Substitutions in a minibinder against a Spirosoma RiboL-PSP-HEPN protein

The target was a RiboL-PSP-HEPN domain-containing protein from Spirosoma, possibly a single domain of it. Its site was largely helical, mixing hydrophobic and polar side chains. Nothing was made or assayed; all structures and outcomes were computed.

Target sequence: MKDIVEQLFTKAQAHKESYNTFSDRDIRTSFFGTMVNQCATVHINLTINERYIEEGSKACRTLFANDQGRVDNYKHHFTQNCRELIVEAALFQSELVFRTLSANLTGNDIYDGSTLPQLVSRLFVDTENNWQKEESKLVILLSTIRNTIHTGGVYFKKTAGDTKDFKGNNYTFTYGKPPTFSEGITILDLVSEFFDAMKVLFDSPNIASIGPLEHPNYHAIEE

Starting 90-residue binder: GKDFRRFFRDGDDGEFQKLINKLIKLFFKGDDDDKEDDEDDDKQLELLQDQQRIMRKQKKLLRGDLTAREKAEIQQEIFELLMEVFDIIR

This is the structural model for those sequences.
């Protein structure tokens, strides 16, 4: 997991740098900057767990009775929480971005009652290729995964289950069961694809023509 | 009172990243022969507690209702916790 998290913040940094003509307060720069910092902080803690919390270490001897099984259990739960944090960061920050962009384009209030699917449909306009439609599917897929995380990692929305598709792959949610693809690297590979989808959004003609647009976190600066 | 506004004044993700990169170079690219035998059991417990505190503060940074000042304060807290962690493991 440590290596994929390093790849995530490296990609986010590269995408952030393509917007270096905007300030770090801009909605585009701030999205990727937040993802860089969240992923880099996770990467540090995973590196600490790998190098300094293992059998024979000070931490293992003093806190885990020098028992690798206890260390492995701690690292497993820590890694699961880190994976969930990265997914939450990507989706929560993107929803704020979607609302800000939608408000700018429509003239409506940022909290106009639009649902996430409505925001995504409005923003990822199908022009001449399926690329933007696949980005919409990815946002909905990741949102479904996040909602499953909030119910304890088990899918409980529809008793009949649900299947989402993205780029020719099927992602099946079975009632009363954890999704098999929500473990390990698969969910973080989807986050990697999501960073590319956000760059496609920012580079689309309607969004790229927007001048500087400040992230909402800077709206109420006290000076 | 508004002294913390001068640290990380803007909630600037770029300045926070530069500090993180410096910490990585300082503590992870160094020699593996840094043995310390004067460890304290309370420091090892603090290491794990600081890791959990860092993750909770990362979650707080995700709130949409944060001002730039509040973001900067949380970023500073994360940096201070990372410094404590690095002091323990060095």
């Amino acid at each position: 997991m440590k290596d994929i998290v390093e790849q995530l913040f490296t990609k986010a940094q590269a995408h952030k740098e393509s917007y270096n003509t905007f300030s770090d307060r801009d909605i585009r720069t701030s999205f990727f900057g937040t993802m860089v910092n969240q992923c880099a902080t996770v990467h540090i803690n995973l590196t600490i767990n790998e190098r300094y919390i293992e059998e024979g270490s000070k931490a293992c001897r003093t806190l885990f009775a020098n028992d690798q099984g206890r260390v492995d259990n701690y690292k497993h739960h820590f890694t699961q929480n880190c994976r969930e944090l990265i997914v939450e960061a990507a989706l929560f920050q993107s929803e704020l971005v979607f609302r800000t962009l939608s408000a700018n384009l429509t003239g409506n209030d940022i909290y106009d009652g639009s649902t996430l699917p409505q925001l995504v449909s409005r923003l990822f306009v199908d022009t001449e290729n399926n690329w933007q439609k696949e980005e919409s599917k990815l946002v909905i897929l990741l949102s479904t995964i996040r909602n499953t995380i909030h119910t304890g990692g088990v899918y409980f929305k529809k008793t009949a289950g649900d299947t989402k598709d993205f780029k020719g792959n099927n992602y099946t949610f079975t009632y009363g069961k954890p999704p098999t693809f929500s473990e390990g690297i698969t969910i973080l590979d989807l986050v990697s694809e999501f960073f590319d989808a956000m760059k496609v959004l920012f580079d689309s003609p309607n969004i790229a023509s927007i001048g500087p647009l400040e992230h909402p976190n800077y709206h109420a600066i006290e000076e | 009172g508004k002294d913390f506004r001068r640290f990380f004044r803007d909630g600037d993700d770029g300045e926070f990243q530069k500090l993180i990169n410096k910490l990585i170079k300082l503590f992870f690219k160094g020699d593996d022969d840094d043995k310390e035998d004067d460890e304290d059991d309370d420091k090892q417990l603090e290491l794990l507690q600081d890791q959990q505190r860092i993750m909770r503060k990362q979650k707080k940074l995700l709130r949409g209702d944060l001002t730039a000042r509040e973001k900067a304060e949380i970023q500073q807290e994360i940096f201070e916790l990372l410094m404590e962690v690095f002091d323990i493991i060095r």

The binder initially met the site mainly through helices 2 and 3, with support from helices 1 and 4. Each mutant was compared with the parent sequence, the best design up to that point.

Mutant 1. The model suggested that L48M, R63E and I78F left affinity far lower. Binder Leu48, in helix 3, had rested against target Leu63, Phe64 and Tyr74, while the other positions made marginal contact. The mutant could not be docked reliably, leaving the cause unresolved.

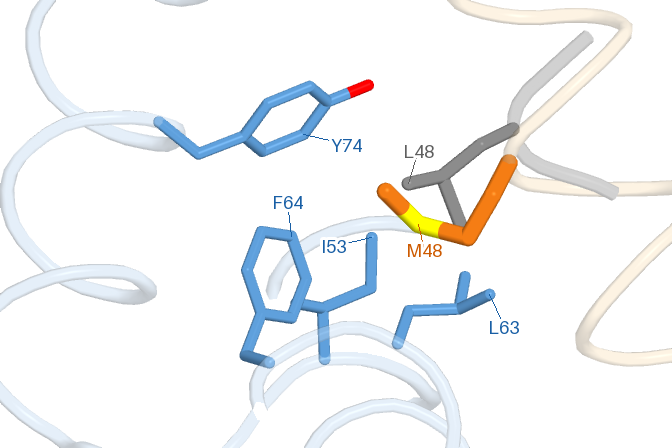
L48M near target Leu63, Phe64 and Tyr74, with the old side chain gray, the new one orange and target residues blue. Each close-up shows one of several predicted models, with close polar atoms joined by dashes; the text goes by what most predictions agree on, which may be fewer bonds.

Mutant 2. R5Q, L48Y and Q75E were examined, and predicted binding was greatly diminished. No dependable complex emerged. Binder Arg5 and Gln75 had lacked stable contacts, so suspicion fell on tyrosine, perhaps too bulky for the hydrophobic patch around binder position 48.

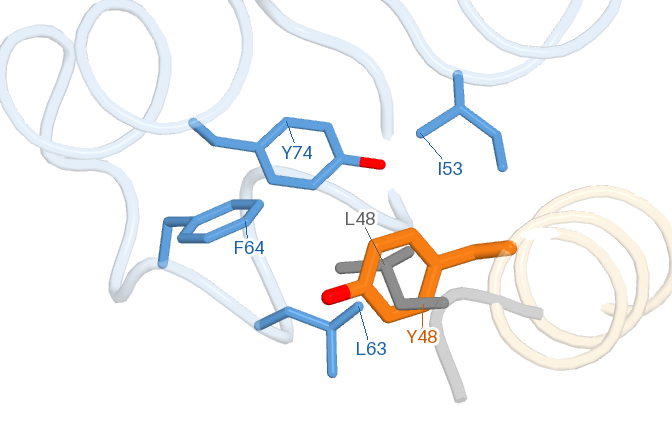
L48Y near target Ile53, Leu63, Phe64 and Tyr74.

Mutant 3. With Q51Y, R63N and K71Q, modelled affinity appeared far lower, and the binding mode was uncertain. Binder Gln51, in helix 3, had hydrogen-bonded to target Asn49 and Tyr74 beside Phe78, where a ring may not have fitted. The other positions were peripheral.

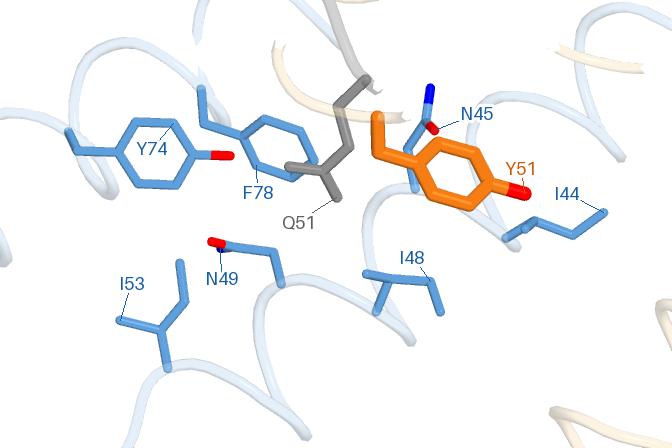
Q51Y near target Asn49, Tyr74 and Phe78.

Mutant 4. F28W, L47N and K59G sharply weakened the predicted interaction, leaving no credible placement. Binder Phe28, in helix 2, had lain against target Ile44, Thr47, Ile48 and Tyr52, and binder Leu47 against target Ile53. Added bulk, lost hydrophobic contact or a helix-destabilizing glycine could each have contributed.

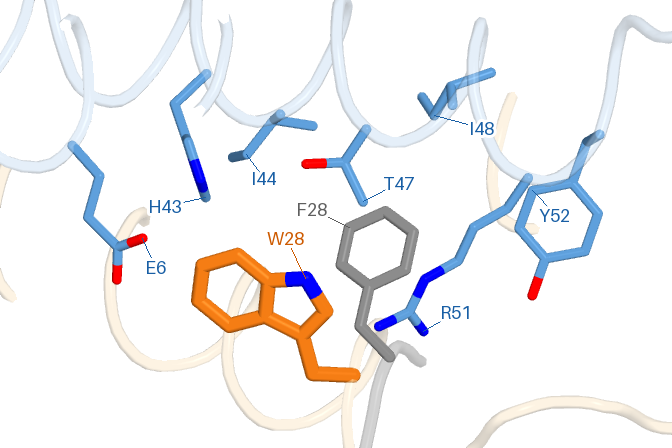
F28W, laid onto the parent's pose, near target Ile44, Thr47, Ile48 and Tyr52.

Mutant 5. R5E, F27K and K71E were flagged for a large predicted affinity loss. Binder Phe27 had only grazed target Tyr52, Lys71 was similarly marginal, and Arg5 had no stable partner. These contacts did not explain why the mutant lacked a reliable pose.

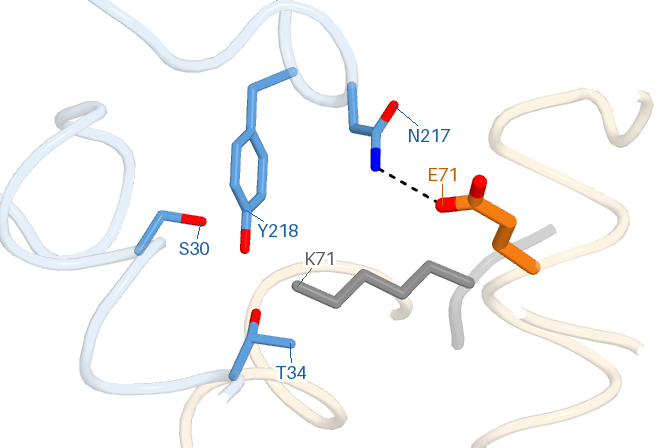
K71E near target Ser30, Thr34, Asn217 and Tyr218.

Mutant 6. The D12M, I54W and Q58L variant showed a loss in computed affinity. In binder helix 3, Trp54 spread across target Thr41, Val42, Phe78 and Leu85, but Leu58 gave up glutamine's hydrogen bonds to target Gln38. The pose shifted, and binder Gln17 lost its bond to target Gln13. The added hydrophobic contact apparently did not compensate.

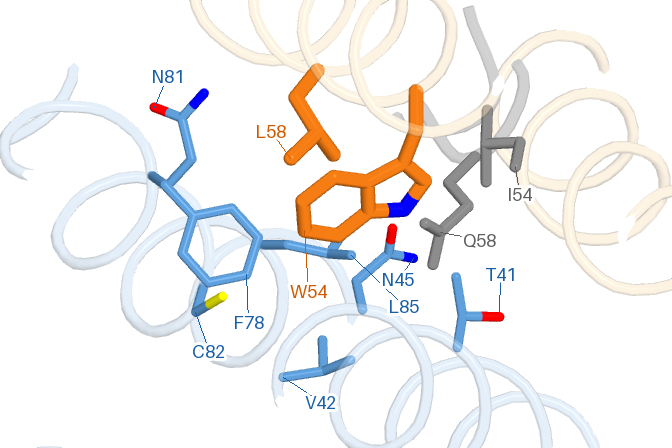
I54W and Q58L near target Thr41, Val42, Phe78 and Leu85.

Mutant 7. The model suggested that R5H, L45V and L66H left affinity much lower, with no trustworthy complex. Binder Leu45 and Leu66 had merely brushed target Leu63 and Asn217, respectively, so the contacts offered no clear explanation.

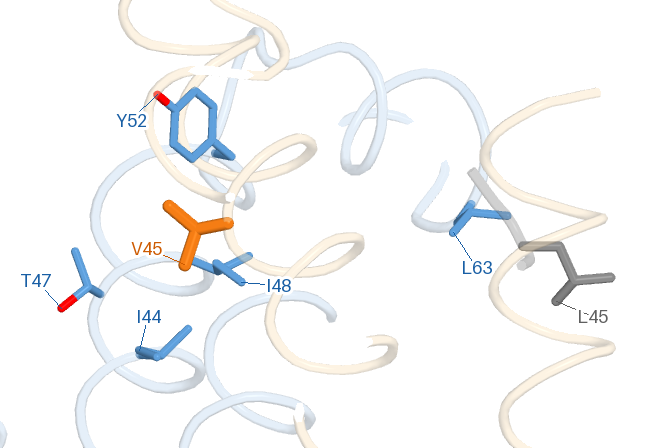
L45V, laid onto the parent's pose, with target Ile48, Tyr52 and Leu63.

Mutant 8. R5Q, M55L and L66Q were examined, and predicted binding fell steeply. Binder Met55, in helix 3, had leaned on target Phe78 and Asn81. Branched leucine may have fitted less well, although the mutant's placement was too uncertain to tell.

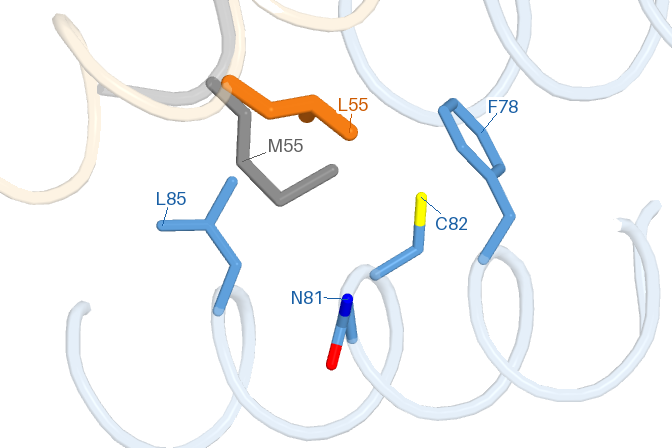
M55L near target Phe78, Asn81 and Leu85.

Mutant 9. With D12V, F28R and Q51A, modelled affinity appeared higher. Binder Val12, at the start of helix 2, removed a negative charge near target Asp24. Binder Arg28 exchanged hydrophobic contacts for a salt bridge to target Glu6. Binder Ala51 surrendered glutamine's hydrogen bonds and settled against target Asn45 and Ile48 as the pose shifted. Better charge pairing and a closer fit may both have helped. This mutant became the parent sequence.

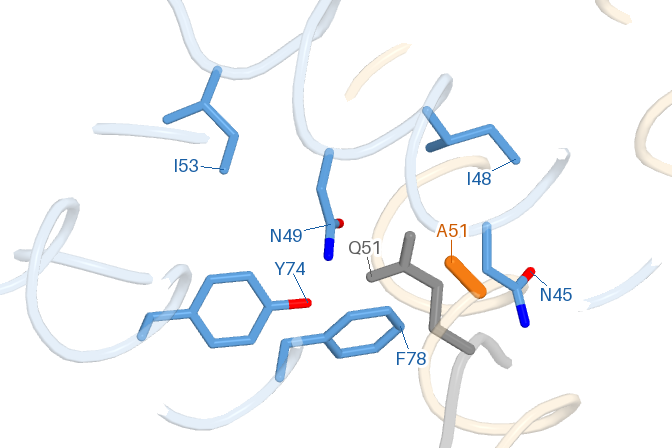
Q51A near target Asn45, Ile48, Asn49 and Tyr74.

Mutant 10. Q17D, M55Y and Q58M left the predicted interaction about the same. Binder Asp17 replaced hydrogen bonds to target Gln13 and Lys16 with a salt bridge to Lys16. Binder Tyr55 additionally reached target Leu85, while binder Met58 traded a bond to the target Gln38 backbone for wider packing. Gains and losses may have cancelled, and the parent sequence was retained.

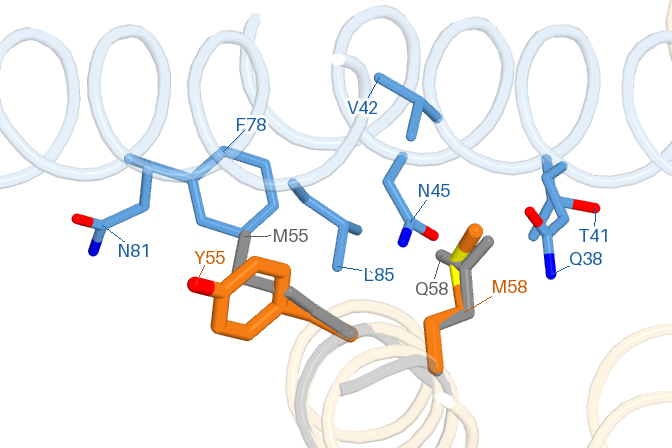
Q58M and M55Y near target Gln38, Val42, Phe78 and Leu85.

Mutant 11. R9Q, I24W and A51R were flagged for a large predicted affinity loss. Binder Gln9 lost a backbone hydrogen bond to target Arg25. Binder Trp24 bonded to target His43, and binder Arg51 to target Asn49 and Tyr74, but the salt bridge from binder Arg28 to target Glu6 disappeared. The larger side chains may have disturbed the seating of helix 2.

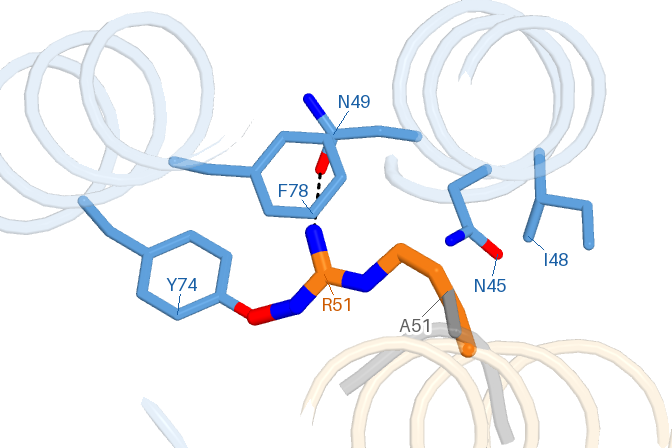
A51R near target Asn45, Asn49, Tyr74 and Phe78.

Mutant 12. The D41M, L48F and L61I variant showed a large loss in computed affinity. Binder Phe48 reached target Tyr74 but lost leucine's contacts with target Ile48, Asn49 and Tyr52, again suggesting excess bulk. Binder Met41 kept target Lys58 but offered it no complementary charge, and binder position 61 remained marginal.

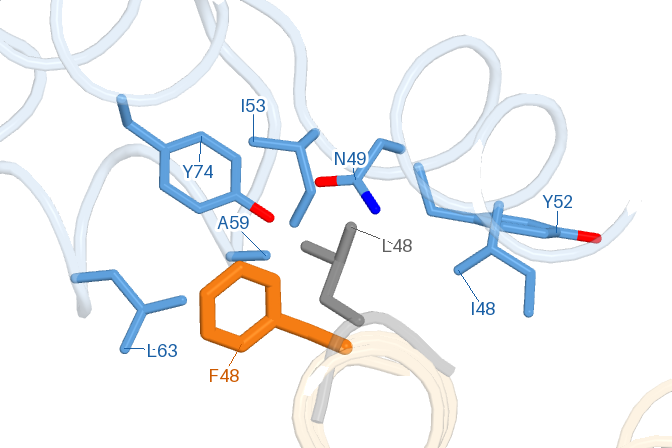
L48F near target Ile48, Tyr52, Ile53 and Tyr74.

Mutant 13. The model suggested that I20L, D41W and K59H left affinity far lower. Binder Ile20, in helix 2, had contacted target Asn37, Ala40 and Ile44. In helix 3, binder Asp41 had adjoined target Lys58, and binder Lys59 had hydrogen-bonded to target Asn81. The mutant adopted a different pose in which none of the new residues held a stable contact.

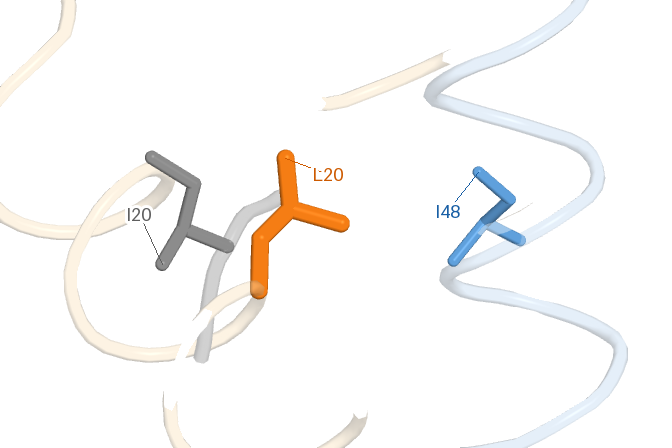
I20L, with the old binder laid onto the new pose, and target Ile48.

Mutant 14. Q17R, Q52M and L61G were examined, and predicted binding was greatly diminished, with no reliable docking. Binder Gln17 had bonded to target Gln13 and Lys16, and binder Gln52 had touched target Tyr74. Arginine may have been repelled by that lysine, and glycine may have loosened helix 3.

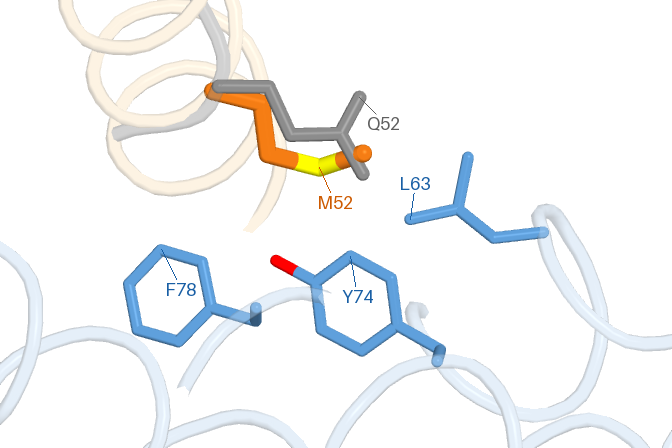
Q52M near target Leu63, Tyr74 and Phe78.

Mutant 15. With D42L, L45Q and V85L, modelled affinity appeared far lower and the complex was poorly defined. Binder Asp42 had formed a salt bridge with target Lys58, which leucine could not make. Polar glutamine probably suited target Ala59, Thr62 and Leu63 less well than binder Leu45 had. Binder Val85, in helix 4, had touched target Ile48.

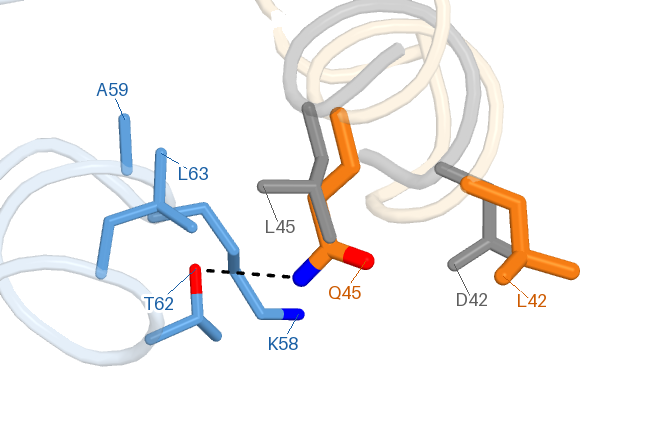
L45Q and D42L near target Lys58, Ala59, Thr62 and Leu63.

Mutant 16. D13I, I20N and L48I strengthened the predicted interaction. Binder Ile13 lay against target Ser30 and Gly33 and kept its backbone bond to target Asn37. Binder Asn20 retained contact with target Ala40 and Ile44 while hydrogen-bonding to Thr41 and the Asn37 backbone, plausibly anchoring helix 2. Binder Ile48 kept a narrower footprint on target Tyr52 and Ile53. All three substitutions were carried forward.

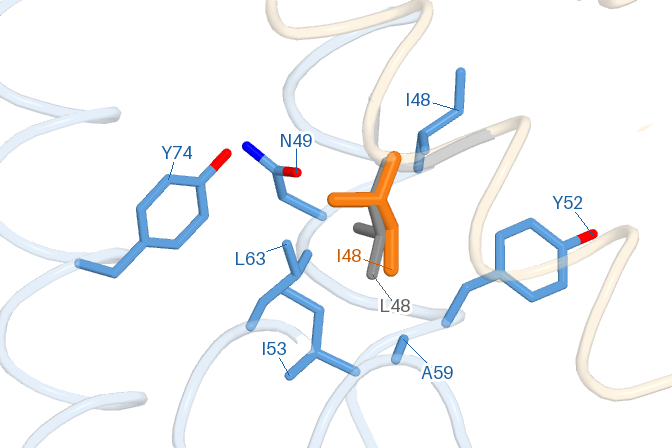
L48I near target Tyr52, Ile53 and Leu63.

Mutant 16 was the best design overall, with a confidently modelled interface and far better predicted binding than the start. It combined D12V, D13I, I20N, F28R, L48I and Q51A.

Final sequence: GKDFRRFFRDGVIGEFQKLNNKLIKLFRKGDDDDKEDDEDDDKQLELIQDAQRIMRKQKKLLRGDLTAREKAEIQQEIFELLMEVFDIIR

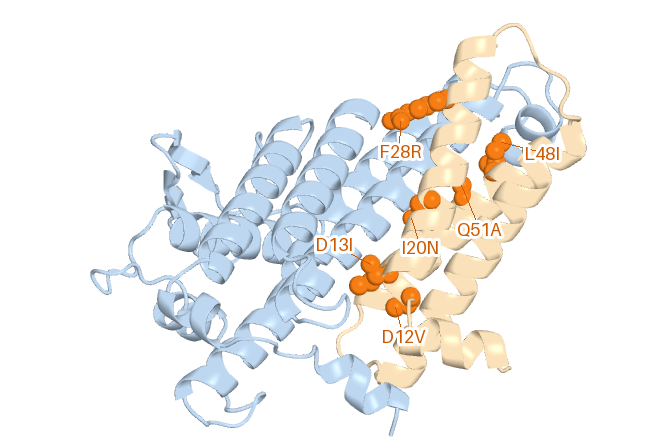
The final complex, with the target pale blue, the binder pale orange and side chains differing from the start as orange spheres.

Substitutions always came in groups, so preferences at single positions remained inferences. In binder helix 2, the predictions favored nonpolar residues at 12 and 13, a small hydrogen-bonding side chain at 20 facing target Asn37 and Thr41, and an aromatic at 27 against target Tyr52. They also favored binder Arg28 and Asp31, paired with target Glu6 and Arg51, respectively.

In binder helix 3, they favored an acid at 42 for target Lys58, aliphatic residues at 45 and 48 for target Leu63 and Ile53, and a small residue at 51. Binder Gln52, Gln58 and Lys59 supplied hydrogen bonds, while binder Met55 and Leu62 covered target Phe78 and Phe92, respectively. The predictions argued against rings at binder position 48, bulky residues at 51, a positive charge facing target Lys16, and glycine within helix 3.